The target is a bacterial PhnB-like domain-containing protein.

Target sequence: MSNATDPRIRTCLWMEKDGETAAQFYTSLIPGSAMQDQDRFKGGDTPAMVVNFHLGGTPYMILNGGPHFTLSPAASIMVLTDDQAETDRLWDALTADGGQESQCGWLIDPWGLSWQITPREVMQMNFSDDPEASERARQAMYQMKKLDIAVMRAAFEGKT

Starting binder sequence: MTDEELAELAYETLIDELSVAKTRRERIKLFAGMAELRRAGYKPNMEEIKEEVLRRMRENGNDKPETVKFVKAMLGAVAAQ

Backbone model:
Amino acid sequence: MSNATDPRIRTCLWMEKDGETAAQFYTSLIPGSAMQDQDRFKGGDTPAMVVNFHLGGTPYMILNGGPHFTLSPAASIMVLTDDQAETDRLWDALTADGGQESQCGWLIDPWGLSWQITPREVMQMNFSDDPEASERARQAMYQMKKLDIAVMRAAFEGKT
Amino acid sequence: MTDEELAELAYETLIDELSVAKTRRERIKLFAGMAELRRAGYKPNMEEIKEEVLRRMRENGNDKPETVKFVKAMLGAVAAQ
């Protein structure tokens, strides 16, 4: 198997431009993430054609390919968060300044990439051994953009 | 200078530059630099850094609500590094 610096598999994200800035943003935002070696960069203002990075150990690249292709919600990155504070922090950063909120914890960031910001507890509630409680949690989720753990928990437990 | 003293100077520089940065691109480069320092093990008190960045942003008139929201969110994310 390839190590983290030479993986056999990379997910390629096509972006119109500014992919290095996007990768710097993502790797600053997601714990356990980092930029990787850049094959064709020189110093100064020349943008990279290919930008390598990893998010939580998963290898990615961005191709600065111009406006020919547009990212769509048909592919998304799911981040499992540990609490409401982390959920709020990621939501605020990704939707600021050109991002767009969507339903059920989904969003589109300023580069057009789709994300799901999903607390681990929400996954547990939505797919529990109690199908009626899980359905109540899912119905609460359908009414939200950013996921609110406490509201979903109350629905799961039958308290609202 | 020790490595810790150099890191402290680097953080002071990043605080200053964040307080006047006008574009998302500039801010992201500064947050990336801060994240690199943290990954290298230089982990100062981030609540103090946040307070100082926000204070200087207000002093410089660089504190539109959406800018403050983005800067707060990114400093929180960097602190988790």

All structures and binding effects described here are predicted by computation, and none is measured.

## Variant 1: E17R and V78D

What happens when the starting binder takes E17R in helix 1 and V78D in helix 4?

The modelled interface improves, and this variant becomes the baseline for further replacements. The contacts do not explain the gain. Position 17 has no steady contact before or after, and position 78 merely shifts from grazing target Ser28 to grazing Pro31. Target Leu29 packs against binder Met74 instead of Ala77, and binder Gln81 loses its hydrogen bonds to the target backbone.

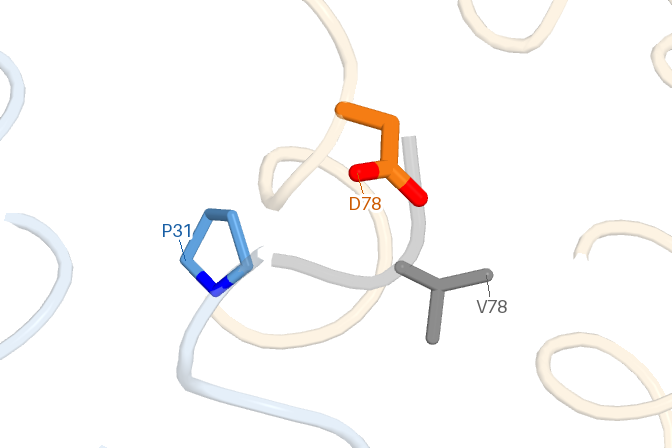
V78D near target Pro31, with the old binder laid onto the new pose, the old side chain gray, the new one orange and the target blue. The close-ups each come from a single predicted structure, whose polar contacts are dashed; the text follows the consensus of the predictions, so the two can differ.

## Variant 2: A32G and A35V

How does the binder fare with A32G and A35V, both in helix 2?

It ranks far worse. In the baseline, binder Ala32 rests on target Gln24 and its backbone hydrogen-bonds to target Ser28, which binder Ala35 brushes. The variant cannot be placed reliably on the target. Glycine may loosen the helix, or branched valine may crowd a close approach.

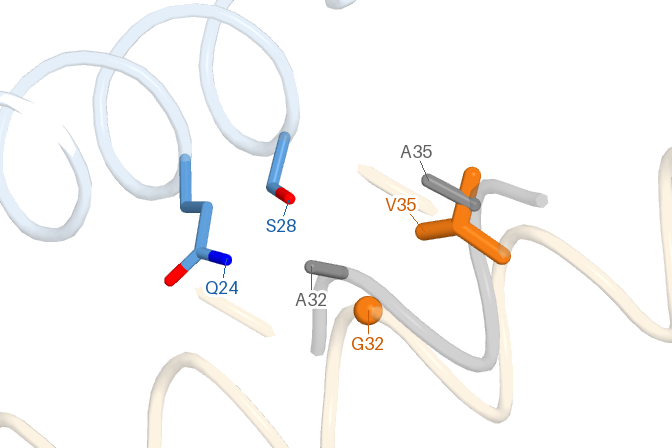
A32G and A35V beside target Gln24 and Ser28.

## Variant 3: K29I and R39V

Do the helix 2 replacements K29I and R39V help or hurt?

They are expected to hurt badly. Binder Lys29 only skims target Gln24, but Arg39 hydrogen-bonds to the backbone of target Ser33 and lies against Ala34. Valine's side chain cannot make that bond, which may be why no convincing complex emerges, although K29I could contribute.

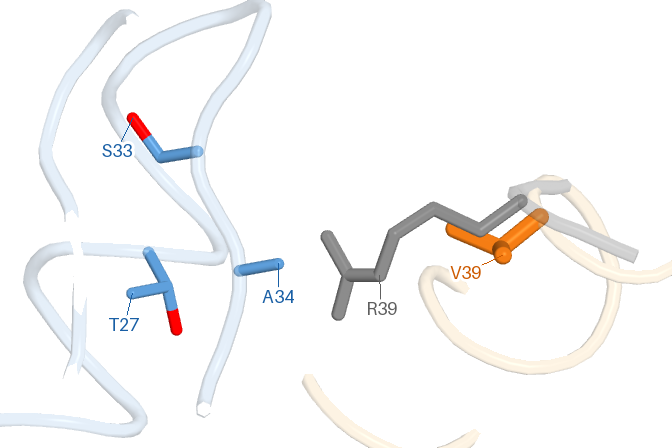
R39V with target Thr27, Ser33 and Ala34.

## Variant 4: A32E and A77S

What follows from A32E in helix 2 together with A77S in helix 4?

Computed binding drops sharply, leaving the binder's position uncertain. Glutamate brings length and charge where binder Ala32 sits against target Gln24, plausibly too much for the space. Serine also adds polarity where binder Ala77 lightly meets target Leu29 and Arg89.

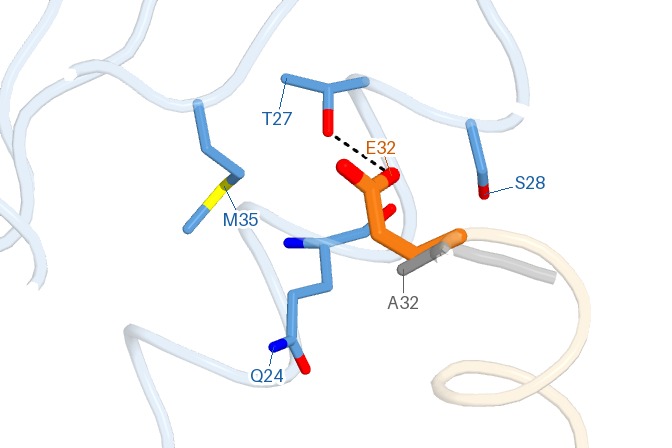
A32E among target Gln24, Thr27, Ser28 and Met35.

## Variant 5: A32N and F70V

How do A32N in helix 2 and F70V in helix 4 compare with the baseline?

The modelled interface deteriorates severely, with no dependable binding arrangement. Binder Phe70 packs against target Phe25, and the smaller valine probably cannot fill that hydrophobic space. Asparagine at 32 may also crowd target Gln24, and the two effects cannot be separated.

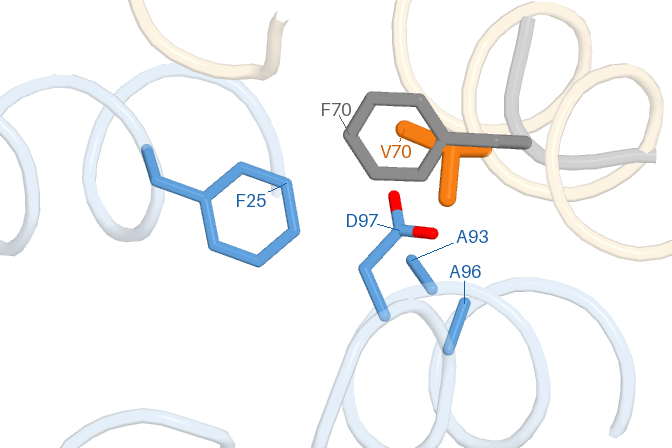
F70V with target Phe25, Ala93, Ala96 and Asp97.

## Variant 6: E66R and D78I

What do E66R and D78I do in helix 4?

They are expected to enhance affinity, and both enter the baseline. Binder Glu66 has no steady partner, whereas Arg66 just reaches target Ala96 and Asp97, where a positive charge plausibly suits the acidic side chain. Binder Ile78 grazes target Ser28.

Binder Ile28, Lys69 and Phe70 gain packing against target Trp111, Ala96 and Asp97, respectively, while binder Ala32 loses its hydrogen bond and Arg39 its packing. Neither replacement can take sole credit.

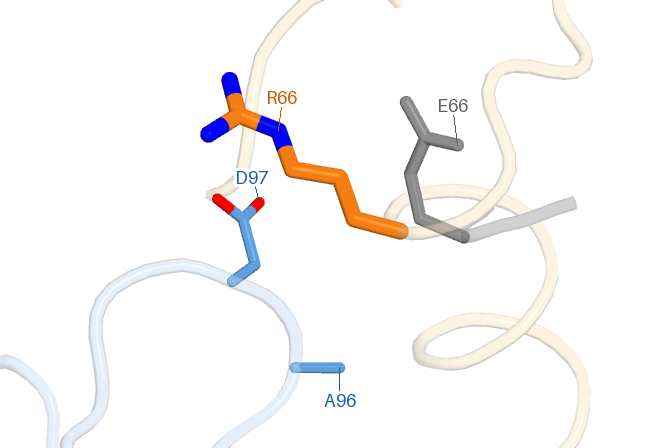
E66R near target Ala96 and Asp97.

## Variant 7: A32L and G76Q

Where does a variant with A32L in helix 2 and G76Q in helix 4 rank?

It ranks far below the baseline and has no trustworthy pose. Both replacements enlarge small binder residues: Ala32 against target Gln24, and Gly76 at the edge of target Arg89. Crowding is a reasonable inference at either site.

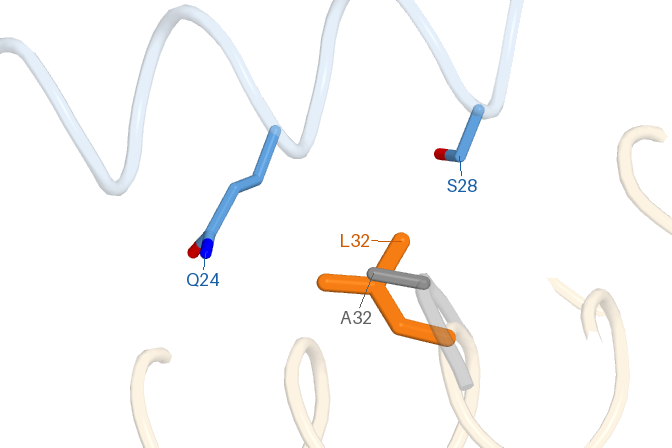
A32L beside target Gln24 and Ser28.

## Variant 8: R66H and M74E

How does the design respond to R66H and M74E in helix 4?

Computed binding falls steeply, and the binder finds no clear placement. Its Met74 normally nestles among target Phe25, Ser28, Leu29 and Ala93, while its Arg66 makes only glancing contact. Burying glutamate's charge in that largely hydrophobic patch seems the likelier cause.

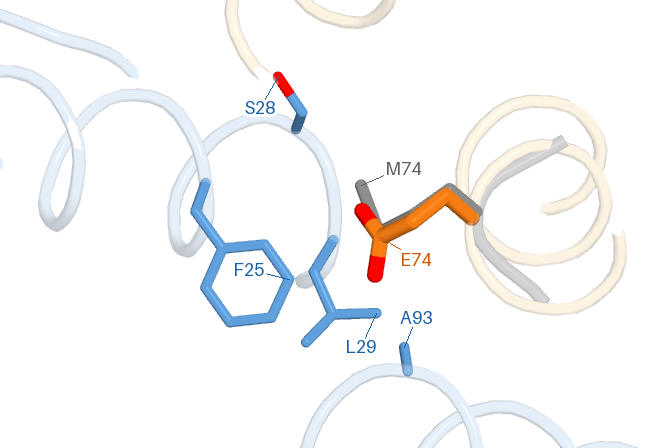
M74E laid onto the earlier pose, with target Phe25, Ser28, Leu29 and Ala93.

## Variant 9: A73D and Q81T

What comes of A73D in helix 4 and Q81T at the binder's tail?

The pair is expected to reduce affinity greatly, and the predicted complex is unreliable. Binder Ala73 lies against target Asp92 and Ala93, so aspartate there could meet charge repulsion. Binder Gln81 hydrogen-bonds to the backbone of target Ser28 and leans on Pro31, contacts that threonine may be too short to keep.

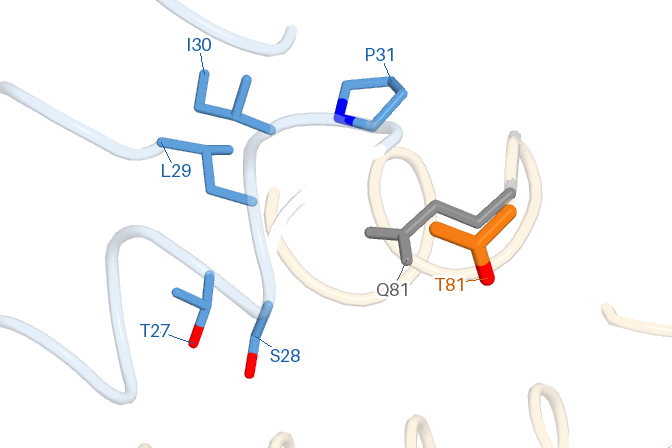
Q81T laid onto the earlier pose, alongside target Thr27 through Pro31.

## Variant 10: I28V and A77P

Which way do I28V in helix 2 and A77P in helix 4 move the prediction?

The variant ranks much worse, with no well-defined pose. Binder Ile28 fits against target Thr21, Gln24, Phe25 and Trp111, and valine offers that cluster less hydrophobic surface. Proline may also distort the helix where binder Ala77 meets target Leu29 and Arg89.

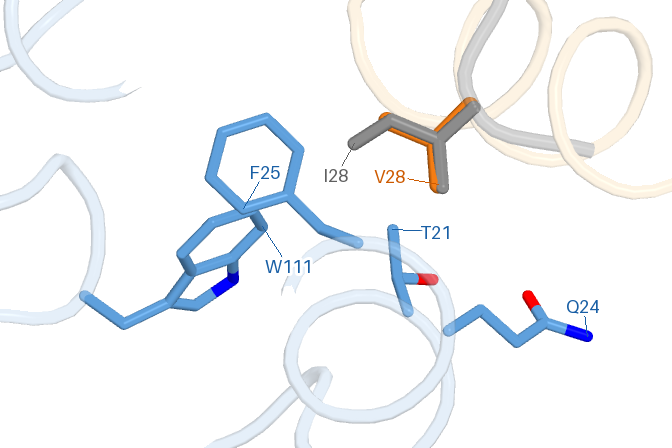
I28V among target Thr21, Gln24, Phe25 and Trp111.

## Variant 11: R27E and A73I

What is the effect of R27E in helix 2 with A73I in helix 4?

The modelled interface deteriorates markedly. Binder Ile73 keeps alanine's partners, target Asp92 and Ala93, but nearby binder Lys69 stops packing against Asp92 and Ala96, suggesting that the added bulk shifts the fit. Binder Glu27 loses arginine's faint contact with target Asp97 and may be repelled by it.

Binder Arg24 gains a salt bridge to target Asp97 but leaves Pro110, and binder Phe70 gains packing against target Ala96. New contacts alone do not ensure a better rank.

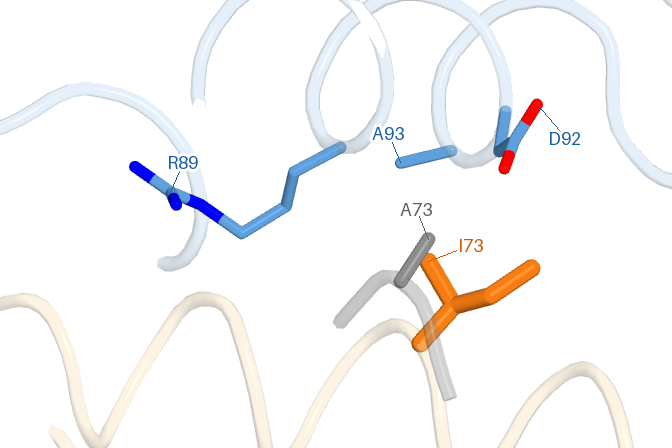
A73I with target Arg89, Asp92 and Ala93.

## Variant 12: A32L and M74E

What if A32L in helix 2 is combined with M74E in helix 4?

The combination is expected to hurt severely, and no credible pose results. Bulk beside target Gln24 and charge against target Phe25 and Leu29 remain plausible causes, but this pairing isolates neither.

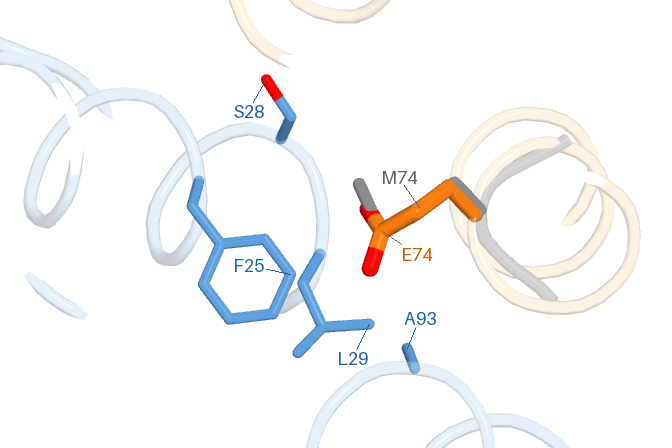
M74E on the earlier pose, facing target Phe25, Ser28, Leu29 and Ala93.

## Variant 13: K69H and M74W

How do the helix 4 replacements K69H and M74W fare?

Computed binding goes far down, and the binding geometry becomes uncertain. Binder Lys69 packs along target Asp92 and Ala96 and forms a salt bridge with Asp92, which the shorter, mostly neutral histidine is unlikely to preserve. Rigid tryptophan may also overfill the patch that flexible Met74 occupies.

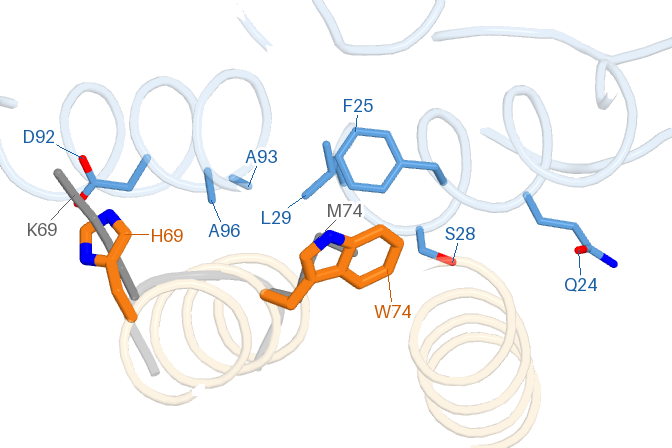
M74W and K69H with target residues including Phe25, Leu29, Asp92 and Ala96.

## Variant 14: L9E and A80E

What changes with L9E in helix 1 and A80E in helix 4?

Computed binding goes up, and both replacements join the baseline. Position 9 has no steady contact either way. Binder Glu80 brushes target Arg89, as alanine does, and now Pro31 too. Binder Gln81 trades packing against Pro31 for a hydrogen bond to the backbone of target Thr27. Attraction between Glu80 and Arg89 may contribute, but no salt bridge appears, so the cause stays unclear.

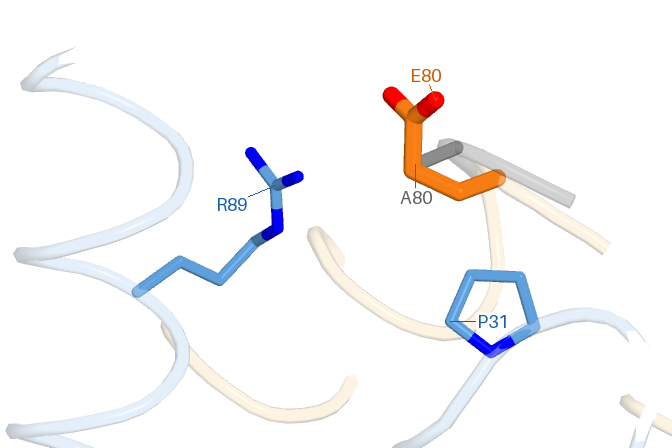
A80E near target Pro31 and Arg89.

## Variant 15: R66V and E80R

Do R66V and E80R in helix 4 raise or lower the rank?

The variant ranks worse. In the current baseline, binder Arg66 forms a salt bridge with target Asp97, whereas Val66 only packs against target Ala96. Binder Arg80 gains salt bridges to target Asp82 and Glu86 but sits near the like-charged Arg89. Binder Phe70 and Met74 also lose packing against target Asp97 and Ala93, respectively. These costs apparently outweigh the new bridges.

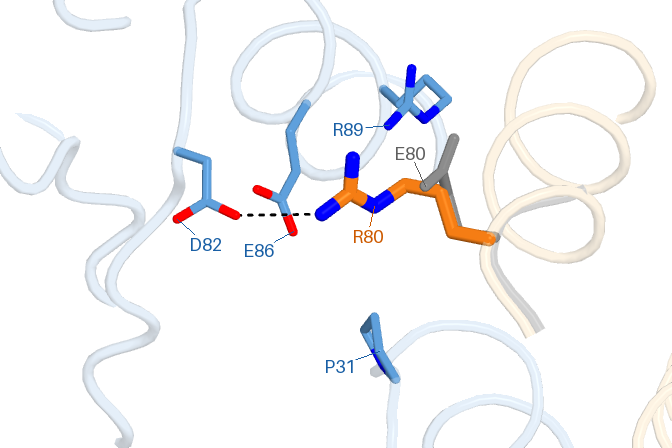
E80R with target Pro31, Asp82, Glu86 and Arg89.

## Variant 16: R25F and I78V

What results from R25F in helix 2 and I78V in helix 4?

They are expected to reduce affinity sharply, with no reliable pose. Binder Arg25 forms a salt bridge with target Asp18 and rests on Thr21, and phenylalanine cannot supply that charge. R25F is the stronger suspect, since binder Ile78 only skims target Ser28 and the starting design accommodates valine there.

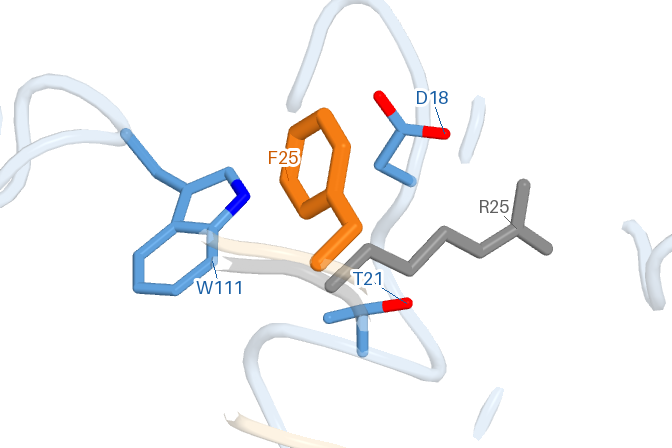
R25F with target Asp18, Thr21 and Trp111.

## The final design

Variant 14 is the best overall. It carries L9E, E17R, E66R, V78I and A80E relative to the start, ranks far better than that design, and has a confidently predicted interface.

Final binder sequence: MTDEELAEEAYETLIDRLSVAKTRRERIKLFAGMAELRRAGYKPNMEEIKEEVLRRMRENGNDKPRTVKFVKAMLGAIAEQ

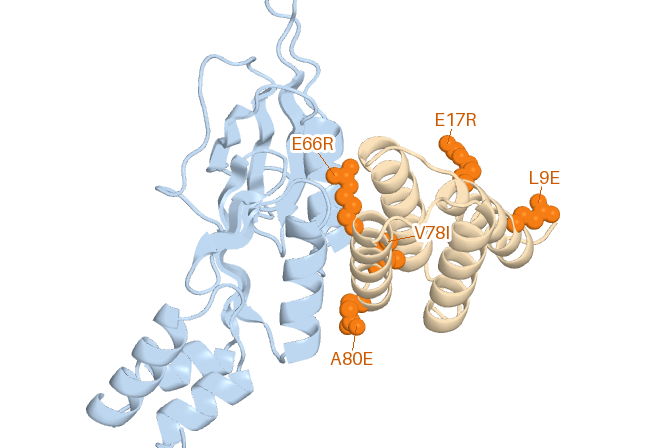
The whole final complex, with the target pale blue, the binder pale orange and side chains that differ from the start as orange spheres.

## What this target wants

The predictions favor keeping the core of binder helices 2 and 4 intact while adjusting its surroundings. Because the replacements come in pairs, each position's preference is an inference.

The favored core has hydrophobic Ile28, Phe70 and Met74 gathered around target Phe25, with small alanines at binder positions 32, 35, 73 and 77. Around it, long positive side chains meet the target's aspartates: binder Arg25 with Asp18, Lys69 with Asp92, and Arg24 and Arg66 with Asp97. Binder Arg39 and Gln81 supply hydrogen bonds to the target backbone.

The predictions disfavor shrinking Ile28 or Phe70, putting charge or a bulky ring at 74, replacing the close-fitting alanines, and removing the positive charges that face the target's aspartates.